The target is a DUF1330 domain-containing protein from Roseobacteraceae, and the chain shown may be only one domain of it. The binder is an antibody Fv, a VH paired with a VL. None of these designs has been made or tested in a laboratory; structures and binding effects alike are computed.

Target sequence: MTAFVIFQEDIHDPIAFETYKNMSPASIKKYGGQFVVRGGQIDVLEGDFAHERVVVIAFPDRSAAHGWYNSVDYAEAKDLRKSISSGAAIVVATLS

Starting design: VH: QVQLQQPGADLVRPGVSVKLSCKASGYTLTNVWMNWVKQRPGQGLEWIGMIKLRKGRSRLSQKFKDKATLTVDKSSSTAYMQLSSPTSEDSAVYYCARYHIDKHRFDYWGQGTLVTVSA VL: DIVLTQSPASLTVSLGQRATISCRASKSVILGGLNFLEWYQQKPGQPPKLLIYRASNLASGIPARFSGSGSRTDFTLTINPVEADDVATYYCQQIGEYPFTFGGGTKLEIK

Folding the sequences together gives this model.
Amino acid sequence: MTAFVIFQEDIHDPIAFETYKNMSPASIKKYGGQFVVRGGQIDVLEGDFAHERVVVIAFPDRSAAHGWYNSVDYAEAKDLRKSISSGAAIVVATLS
Amino acid sequence: QVQLQQPGADLVRPGVSVKLSCKASGYTLTNVWMNWVKQRPGQGLEWIGMIKLRKGRSRLSQKFKDKATLTVDKSSSTAYMQLSSPTSEDSAVYYCARYHIDKHRFDYWGQGTLVTVSA
Amino acid sequence: DIVLTQSPASLTVSLGQRATISCRASKSVILGGLNFLEWYQQKPGQPPKLLIYRASNLASGIPARFSGSGSRTDFTLTINPVEADDVATYYCQQIGEYPFTFGGGTKLEIK
């Protein structure tokens, strides 16, 4: 069952975040992940949406998504991202 | 088309604070950092600081910590730089320049505002 | 602060020849495996115009006769062939460490 990891982010240091963006794809690919949205335009249709950047990554299943997020392969990039940005990260399963 | 609009000139008396504006027009993406750069006549370029256009988080060069204040009005997509207690050394052209994280570069510059601090 | 030293301070070349401009940093500008070194062209009365970002990437709309090379502390901007429109001052900038700093500039003239 395809699962999506969704990041909602506010970046505090744009130059350091460039290095994160260069680091993260390798581990994502290793776990079968694929970027679907990577910082695209956000149009708020209703309500308040406080975050400025959205990333959506498709994984083969929830196990792959959790495996990636908690992996040694992602750990250094994850620590950097968390030190220079704030926001939320969730895993969402598809209907089927 | 993104454009950064700055006033062409501002004549300033010594000691009277001045507030420079940089209005982003056209399509402006999120996660944009407006940078300010000083250039004295016949001299090189000097980075003053940056501010996140939609959130107001800023970073200043230590040299300008007590000289410049960066603010934004997110409803009008306008960044501001206030120069406190101007002296003749503050006479320069001041540029704003956009950095967008997903464009990987400083791709748009304003035309610059010439600030002249009269004697 | 990272000091960027450009050489030469001025350069005169013939149309169609190769121009080479050097930028040397007092400290490595690598952050996370990326070289944070930019090149700009500036003509009188105009803002700087980005030519090259992260040492070697050609900016949008810039002709391929501009190229950047180098790593860590030693960087080169090459213009080949030089055209009349290239008369300008060229600056390097590092953005790998705050505060961002610029080189002193290199003035290019055509003989």
């Amino acid at each position: 069952m395809t699962a999506f990891v969704i990041f909602q982010e506010d970046i505090h240091d744009p130059i350091a975040f460039e290095t994160y963006k260069n680091m993260s794809p390798a581990s994502i690919k290793k776990y079968g992940g694929q970027f679907v949205v990577r910082g695209g335009q956000i149009d708020v249709l209703e309500g308040d949406f406080a975050h400025e950047r959205v990333v959506v990554i498709a994984f083969p299943d929830r196990s792959a998504a959790h495996g990636w997020y908690n992996s040694v392969d992602y750990a250094e990039a994850k620590d950097l991202r968390k030190s220079i940005s704030s926001g939320a990260a969730i895993v969402v399963a598809t209907l089927s | 088309q993104v454009q950064l609009q700055q006033p062409g000139a501002d004549l300033v008396r010594p000691g009277v604070s001045v507030k420079l504006s940089c209005k982003a027009s056209g399509y402006t993406l999120t996660n944009v950092w407006m940078n300010w750069v000083k250039q004295r006549p016949g001299q090189g370029l000097e980075w003053i600081g940056m501010i996140k256009l939609r959130k107001g988080r800023s970073r200043l060069s230590q040299k300008f910590k007590d000289k410049a204040t960066l603010t934004v009005d997110k409803s009008s997509s306008t960044a501001y730089m206030q120069l406190s207690s101007p002296t003749s050394e503050d006479s320069a052209v001041y540029y704003c320049a956009r950095y967008h994280i997903d464009k990987h570069r400083f791709d748009y510059w304003g035309q610059g505002t010439l600030v002249t601090v009269s004697a | 602060d990272i000091v960027l030293t450009q050489s030469p301070a001025s350069l005169t070349v013939s149309l169609g020849q190769r121009a080479t401009i050097s930028c040397r940093a007092s400290k490595s500008v690598i952050l996370g495996g990326l070289n944070f070194l930019e090149w700009y062209q500036q003509k009188p009365g105009q803002p700087p115009k980005l030519l090259i970002y992260r040492a070697s990437n050609l900016a949008s709309g810039i002709p391929a006769r501009f190229s950047g090379s180098g790593s860590r502390t030693d960087f080169t901007l090459t213009i080949n062939p030089v055209e009349a429109d290239d008369v300008a001052t060229y600056y390097c900038q590092q953005i790998g460490e705050y505060p961002f700093t610029f080189g002193g500039g290199t003035k290019l003239e055509i003989k």

Residues are numbered sequentially along each chain. The site on the target combines a helix, running from Pro14 to Met23, with neighbouring strands and loops that include Asp10, Ile11, Gly39 to Ile42 and Phe49 to Arg53. It is chemically mixed: Ile11, Pro14, Ile15 and Phe17 offer nonpolar surface, Asp10, Asp13, Glu18 and Glu52 are acidic, and Lys21 and Arg53 are basic. In the starting model, VH covers the strands, the loops and part of the helix, while VL lies mostly along the helix. The starting design is the first baseline.

The first mutant combines p.Met50Ile and p.Lys52Thr in CDR-H2 of VH with p.Leu31Arg in CDR-L1 and p.Ile95Gly in CDR-L3 of VL. It is predicted to destabilize the complex strongly, so the baseline stands. In the baseline, Met50 rests on target Pro14, Lys52 forms a salt bridge with Glu52, Leu31 covers Ile15 and Thr19, and Ile95 touches Ile15. The mutant's model places none of the four new residues reliably. Lost nonpolar contact with the helix may contribute, but the four effects cannot be separated.

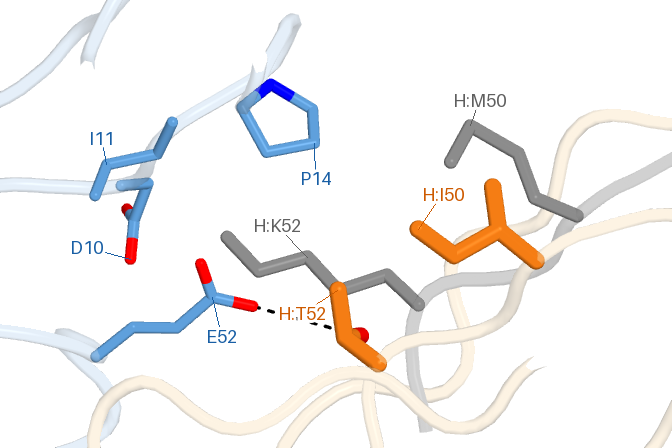
VH p.Lys52Thr and p.Met50Ile near target Asp10, Ile11, Pro14 and Glu52, with old side chains in gray, new ones in orange and target residues in blue. The close-ups each come from a single predicted structure, whose polar contacts are dashed; only those that persist from model to model count as bonds in the text.

The next mutant carries two VH mutations, p.Lys52His in CDR-H2 and p.Asp102Gly in CDR-H3. Computed binding goes down sharply, and the baseline is kept. Lys52 pairs with target Glu52 and hydrogen-bonds to the backbone of Ile11; Asp102 forms salt bridges with Lys21 and Arg53. Neither replacement has a dependable position in the model. Glycine cannot supply the negative charge that faces those two basic residues, which probably hurts, although the share due to His52 is unknown.

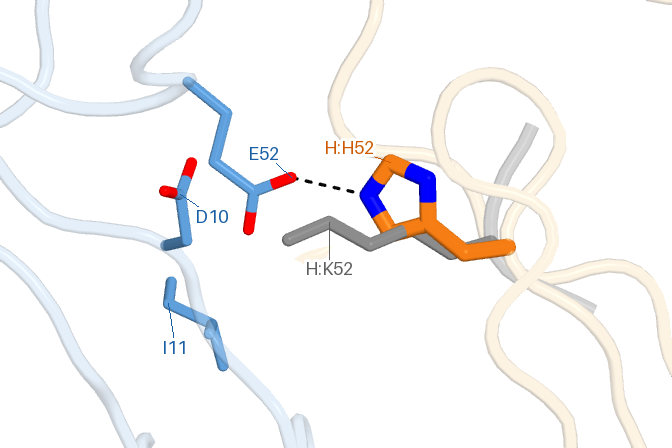
VH p.Lys52His near target Asp10, Ile11 and Glu52.

A milder pair follows: p.Ile101Val in CDR-H3 of VH and p.Phe36Tyr in CDR-L1 of VL. Predicted stability is about unchanged, and the baseline is not replaced. Ile101 touches Ile11, Pro14, Phe17 and Glu18; Val101 loses these contacts but keeps its backbone hydrogen bond to Lys21. Phe36 lies against Ile15, Glu18 and Thr19, whereas Tyr36 hydrogen-bonds to Glu18 and Asn22 and still touches Glu18. Plausibly, the polar gains at one position offset the nonpolar losses at the other.

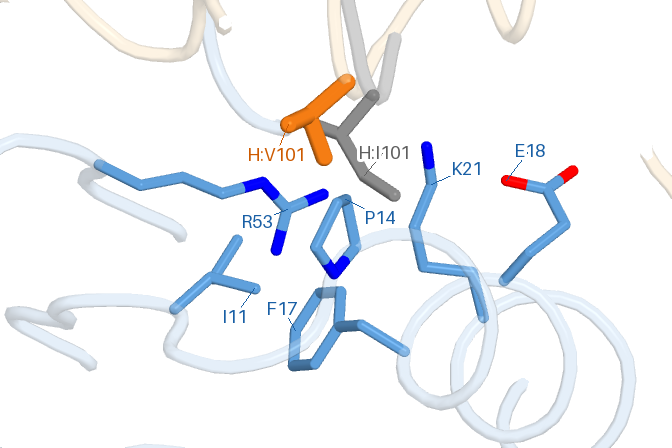
VH p.Ile101Val near target Ile11, Pro14, Phe17, Glu18, Lys21 and Arg53.

Another mutant joins p.Thr30Arg in CDR-H1 and p.Ile101Val in CDR-H3 of VH to p.Gly32Gln and p.Leu34Val in CDR-L1 of VL. It is predicted to stabilize the complex and becomes the new baseline. Thr30 contacts only Glu52, while Arg30 reaches Ile42, forms a salt bridge with Glu52 and hydrogen-bonds to the backbones of Phe49 and His51. Val101 keeps Ile11, Pro14 and its bond to Lys21. Gln32 now touches Thr19 and Met23 and bonds to Asn22 through its own backbone; Val34 keeps Asn22 but gives up Thr19. The longer, charged Arg30 is a likely contributor, though no single mutation is isolated.

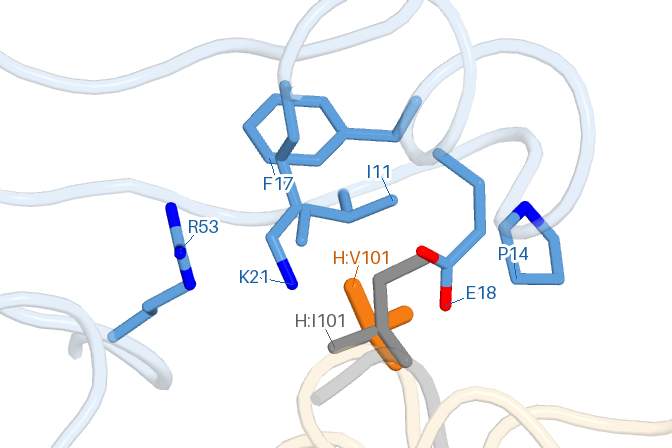
VH p.Ile101Val, in its second appearance, near target Ile11, Pro14, Phe17, Glu18, Lys21 and Arg53.

From this baseline, one mutant takes p.Tyr27Arg and p.Arg30Gln in CDR-H1 and p.Asp102Tyr in CDR-H3 of VH, plus p.Gly33Asp in CDR-L1 of VL. Computed binding goes down, and the mutant is set aside. Gln30 still touches Ile42 and Glu52 but loses the salt bridge and the hydrogen bonds to the Phe49 and His51 backbones. Tyr102 swaps the salt bridges of Asp102 for a hydrogen bond to Arg53. Arg27 and Asp33 make no lasting contact. Losing charge at positions 30 and 102 together is a reasonable explanation, but not a proven one.

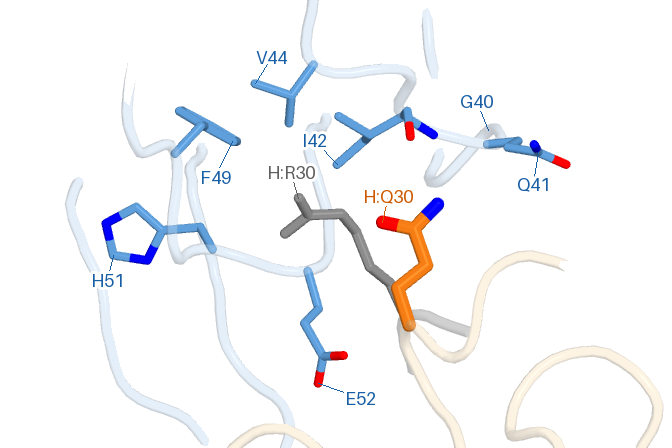
VH p.Arg30Gln near target Gly40, Gln41, Ile42, Val44, Phe49, His51 and Glu52.

A single mutation comes next, p.Trp33Tyr in CDR-H1 of VH. It is predicted to destabilize the complex, and the baseline stays. Trp33 lies against target His12 and Pro14. Tyr33 keeps Pro14 and gains a hydrogen bond to the backbone of Ile11, but it leaves His12. Nearby, Arg30 loses its salt bridge with Glu52, and Tyr99 its hydrogen bond to Glu18. The smaller aromatic surface of tyrosine probably costs more than its new polar contact returns.

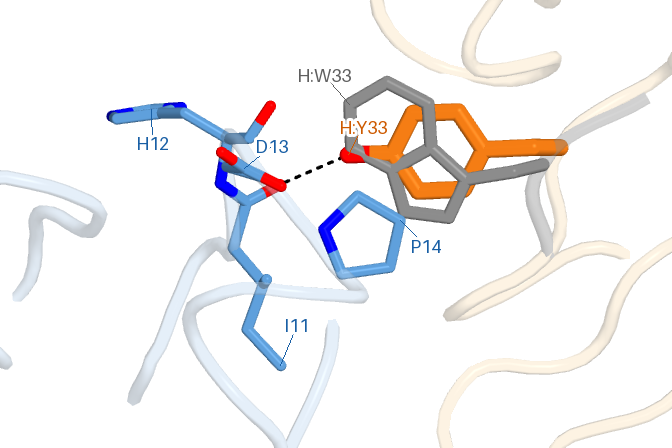
VH p.Trp33Tyr near target Ile11, His12, Asp13 and Pro14.

The following mutant pairs p.Lys52Asn in CDR-H2 of VH with p.Phe36Tyr in CDR-L1 of VL. Computed binding goes up, and this mutant is the new baseline. Lys52 had bonded to the backbone of Ile11 and lain against Glu52; Asn52 has only slight contact with Glu52. Tyr36 again exchanges contacts with Ile15 and Thr19 for hydrogen bonds to Glu18 and Asn22. Tyrosine's added polarity may suit that stretch of the helix, but the contacts do not show why losing Lys52 is tolerated, and the gain belongs to the pair.

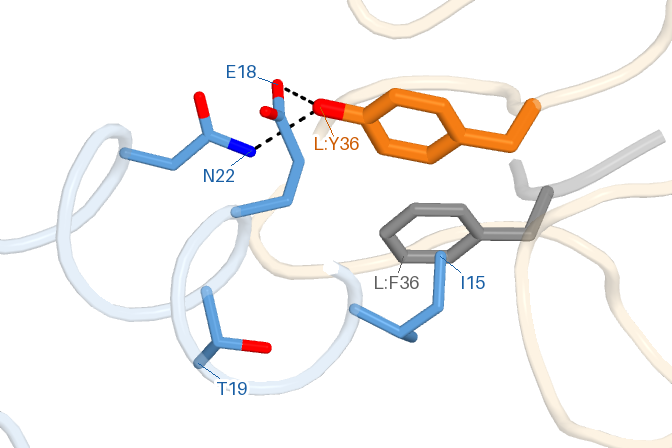
VL p.Phe36Tyr near target Ile15, Glu18, Thr19 and Asn22.

In CDR-H3 of VH, p.His104Gly is tried alone. The mutant is predicted to stabilize the complex and is carried forward as the baseline. This is not obvious from the direct contacts, since His104 hydrogen-bonds to Glu18 and Gly104 retains only light contact with Glu18 and Lys21. Around it, however, Val101 gains Phe17, Asp102 gains a backbone hydrogen bond to Lys21, and VL Val34 regains Asn22. Removing a bulky side chain may let its neighbours settle better against the helix.

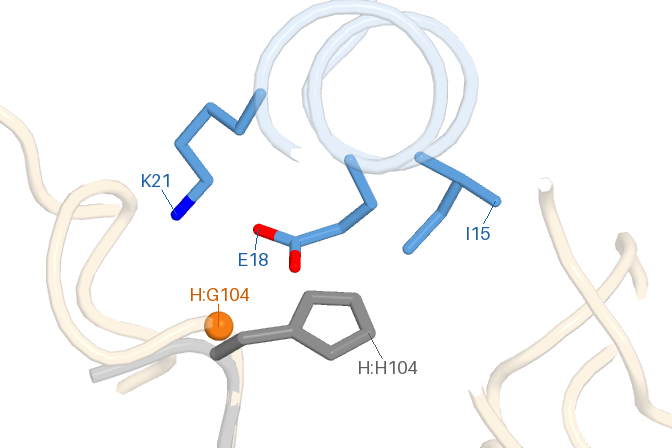
VH p.His104Gly near target Ile15, Glu18 and Lys21.

A broader mutant has p.Lys103Asp in CDR-H3 of VH and, in CDR-L3 of VL, p.Gly96Ala, p.Glu97Asp and p.Phe100Leu. It is predicted to stabilize the complex and takes over as the baseline. Direct contacts hardly change: residue 103 has no steady contact either way, residues 96 and 97 stay at the margin of Ile15, and Leu100 covers Ile15 as Phe100 did. Elsewhere, VH Asn31 regains a hydrogen bond to the Glu52 backbone and Tyr99 regains one to Glu18, while Asp102 loses its backbone bond to Lys21. These shifts may help, but the contacts do not reveal which mutation matters.

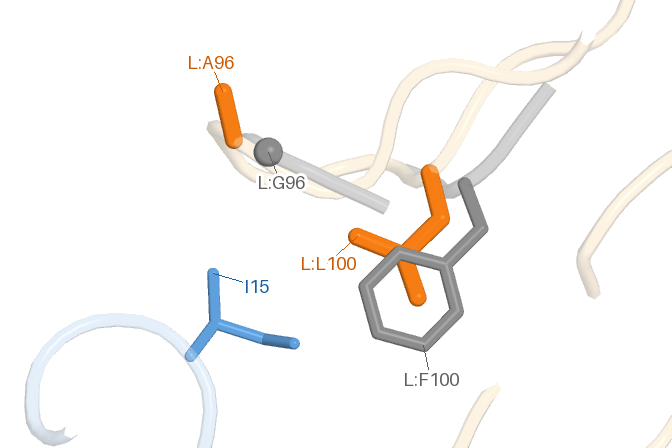
VL p.Phe100Leu and p.Gly96Ala near target Ile15.

Position 30 of VH changes again in a mutant with p.Arg30Gly in CDR-H1, alongside p.Leu31Ile in CDR-L1 of VL. Computed binding goes down by a large margin, leaving the baseline in place. Gly30 keeps only faint contact with Glu52, losing Ile42 and the hydrogen bonds to the Phe49 and His51 backbones. VL Ile31 gives up a backbone hydrogen bond to Asn22 and touches Thr19 instead. Glycine has no side chain to span the distance that Arg30 covers, a likely part of the loss, though Ile31 may share in it.

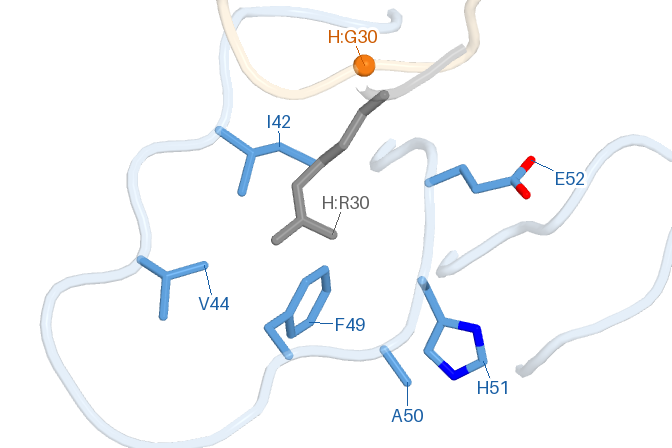
VH p.Arg30Gly near target Ile42, Val44, Phe49, Ala50, His51 and Glu52.

Next to it in CDR-H1 of VH, p.Asn31Leu is examined by itself. Predicted stability is nearly the same, so the baseline does not move. Asn31 bonds to Glu52 through its own backbone and also through its side chain, and it touches Glu52 and Arg53. Leu31 loses only the side-chain hydrogen bond. Arg54 gives up its salt bridge with Glu52, while Asn52 gains a hydrogen bond to that residue. The preserved backbone bond and contacts probably explain the small effect.

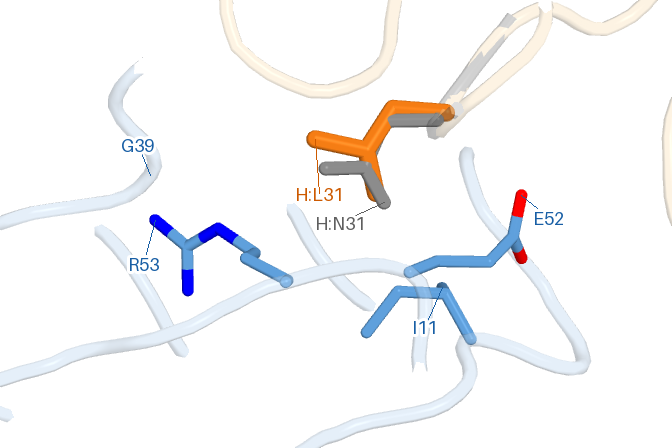
VH p.Asn31Leu near target Ile11, Gly39, Glu52 and Arg53.

One mutant changes VH at p.Arg57Leu and p.Arg59Tyr, both in CDR-H2, and p.Asp102Glu in CDR-H3, with p.Leu100Phe in CDR-L3 of VL. It is predicted to destabilize the complex and is not adopted. Leu57 still rests on His12, Glu102 keeps its salt bridge with Arg53, and Phe100 still covers Ile15. Arg59, by contrast, trades its salt bridge with Asp13 for a hydrogen bond to the His12 backbone. Losing that charge pair is a plausible cause, but the mutations remain untested singly here.

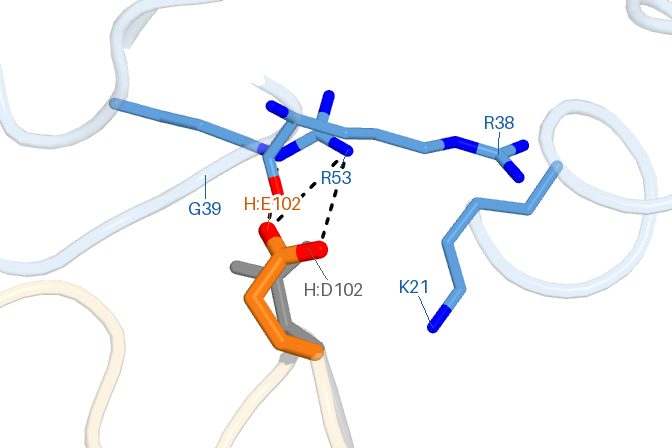
VH p.Asp102Glu near target Lys21, Arg38, Gly39 and Arg53.

Four positions then return to their starting residues: p.Arg30Thr in CDR-H1 and p.Asn52Lys in CDR-H2 of VH, and p.Gln32Gly and p.Tyr36Phe in CDR-L1 of VL. The complex is predicted to be strongly destabilized, and the baseline holds. Thr30 keeps Glu52 but loses Ile42 and the Phe49 and His51 backbones. Lys52 recovers its salt bridge with Glu52 and its bond to the Ile11 backbone. Gly32 gives up Met23, and Phe36 loses the hydrogen bonds to Glu18 and Asn22. The recovered Lys52 contacts seem unable to offset the combined loss of reach and polarity elsewhere.

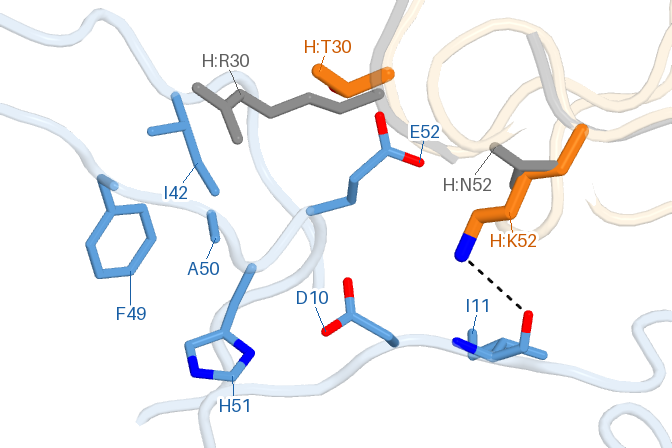
VH p.Arg30Thr and p.Asn52Lys near target Asp10, Ile11, Ile42, Phe49, Ala50, His51 and Glu52.

Another set puts p.Thr28Leu in CDR-H1, p.Lys55His in CDR-H2 and p.Val101Gly in CDR-H3 of VH together with p.Leu31Tyr in CDR-L1 of VL. Computed binding goes down heavily, and the baseline remains. Leu28 loses Gln41. His55 gives up the Ala50 backbone but hydrogen-bonds to Glu52 and the Ile11 backbone. Gly101 keeps its backbone bond to Lys21 yet no longer touches Ile11 or Phe17, while VL Tyr31 retains its backbone bond to Asn22. The missing nonpolar side chain at position 101 is a probable contributor among several.

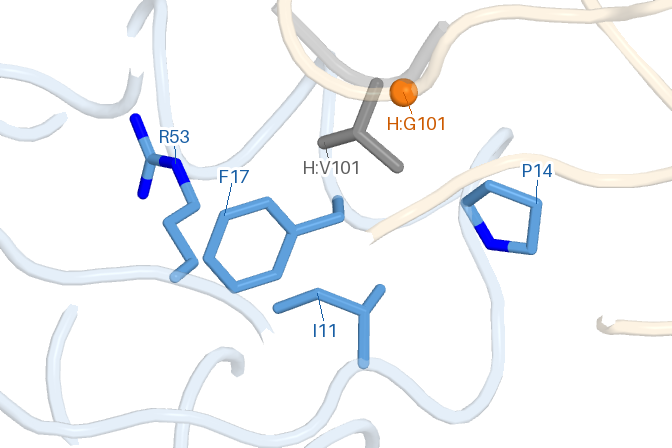
VH p.Val101Gly near target Ile11, Pro14, Phe17 and Arg53.

Two VL mutations come together, p.Tyr36Asn in CDR-L1 and p.Leu100Ile in CDR-L3. The mutant is predicted to destabilize the complex and is dropped. Tyr36 hydrogen-bonds to Glu18 and Asn22; Asn36 keeps only a weak touch on Glu18. Ile100 likewise has less contact with Ile15 than Leu100. VH Tyr99 also loses its hydrogen bond to Glu18. The shorter, non-aromatic Asn36 probably fails to fill tyrosine's place, though Ile100 may add to the loss.

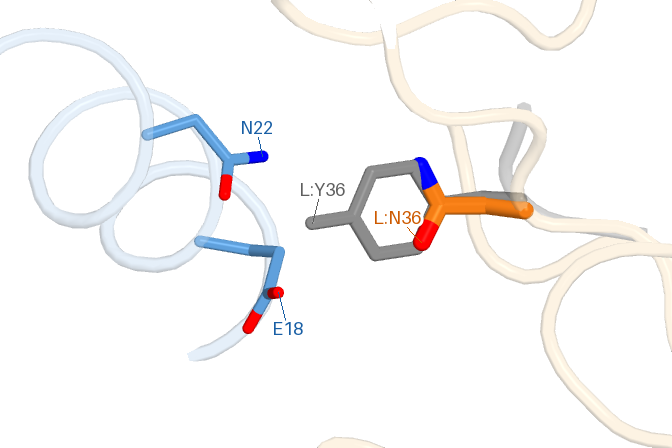
VL p.Tyr36Asn near target Glu18 and Asn22.

Finally for CDR-H3 of VH, p.Asp102Glu is made alone. Computed binding is about level with the baseline, which is retained. Glu102, like Asp102, touches Gly39 and Arg53 and forms a salt bridge with Arg53. Asn52 gains a hydrogen bond to Glu52, and Asn31 loses contact with Arg53. The shared negative charge likely accounts for the near-equivalence.

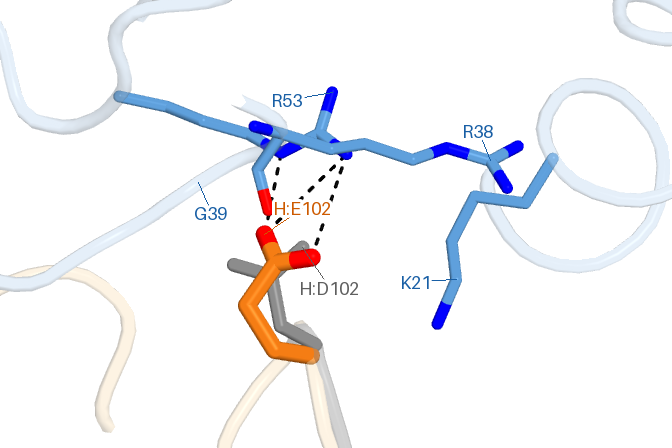
VH p.Asp102Glu, made alone, near target Lys21, Arg38, Gly39 and Arg53.

The best design is therefore the baseline established by the mutant with VH p.Lys103Asp and the three CDR-L3 mutations. It is predicted to bind far better than the starting design.

Final design: VH: QVQLQQPGADLVRPGVSVKLSCKASGYTLRNVWMNWVKQRPGQGLEWIGMINLRKGRSRLSQKFKDKATLTVDKSSSTAYMQLSSPTSEDSAVYYCARYHVDDGRFDYWGQGTLVTVSA VL: DIVLTQSPASLTVSLGQRATISCRASKSVILQGVNYLEWYQQKPGQPPKLLIYRASNLASGIPARFSGSGSRTDFTLTINPVEADDVATYYCQQIADYPLTFGGGTKLEIK

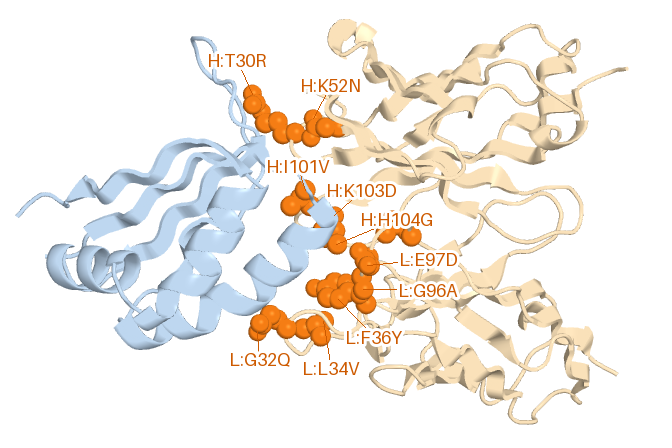
The whole final complex, with the target in pale blue, the binder in pale orange and the side chains that differ from the start as orange spheres.

Overall, the predictions favor a binder that matches each part of this mixed site with its own chemistry. In VH, position 30 favors a long, positively charged side chain that reaches Ile42, Glu52 and the Phe49 and His51 backbones; glutamine, glycine and threonine all appear in losing mutants, though never alone. Position 33 favors the broad aromatic surface of tryptophan, since tyrosine alone is predicted to be worse. Position 102 favors a negative charge facing Arg53: aspartate and glutamate are nearly interchangeable, while glycine and tyrosine occur only in losing combinations. Position 101 accepts isoleucine or valine against Ile11, and glycine is best avoided. Position 104 favors glycine over histidine, a result seen in isolation. Position 31 tolerates asparagine or leucine, and Arg59 is worth keeping opposite Asp13, with less certainty.

In VL, position 36 favors tyrosine, which combines an aromatic ring with hydrogen bonds to Glu18 and Asn22, although its benefit over phenylalanine is never isolated. Leucine at position 100 suits Ile15, and leucine at position 31 is the safer choice beside the helix. VH position 52 remains unsettled: asparagine belongs to the best design, yet no mutant tests it alone. The general caution is to avoid shortening side chains that span to the target or removing charges that face an opposite charge, and not to assume that every added contact improves predicted binding.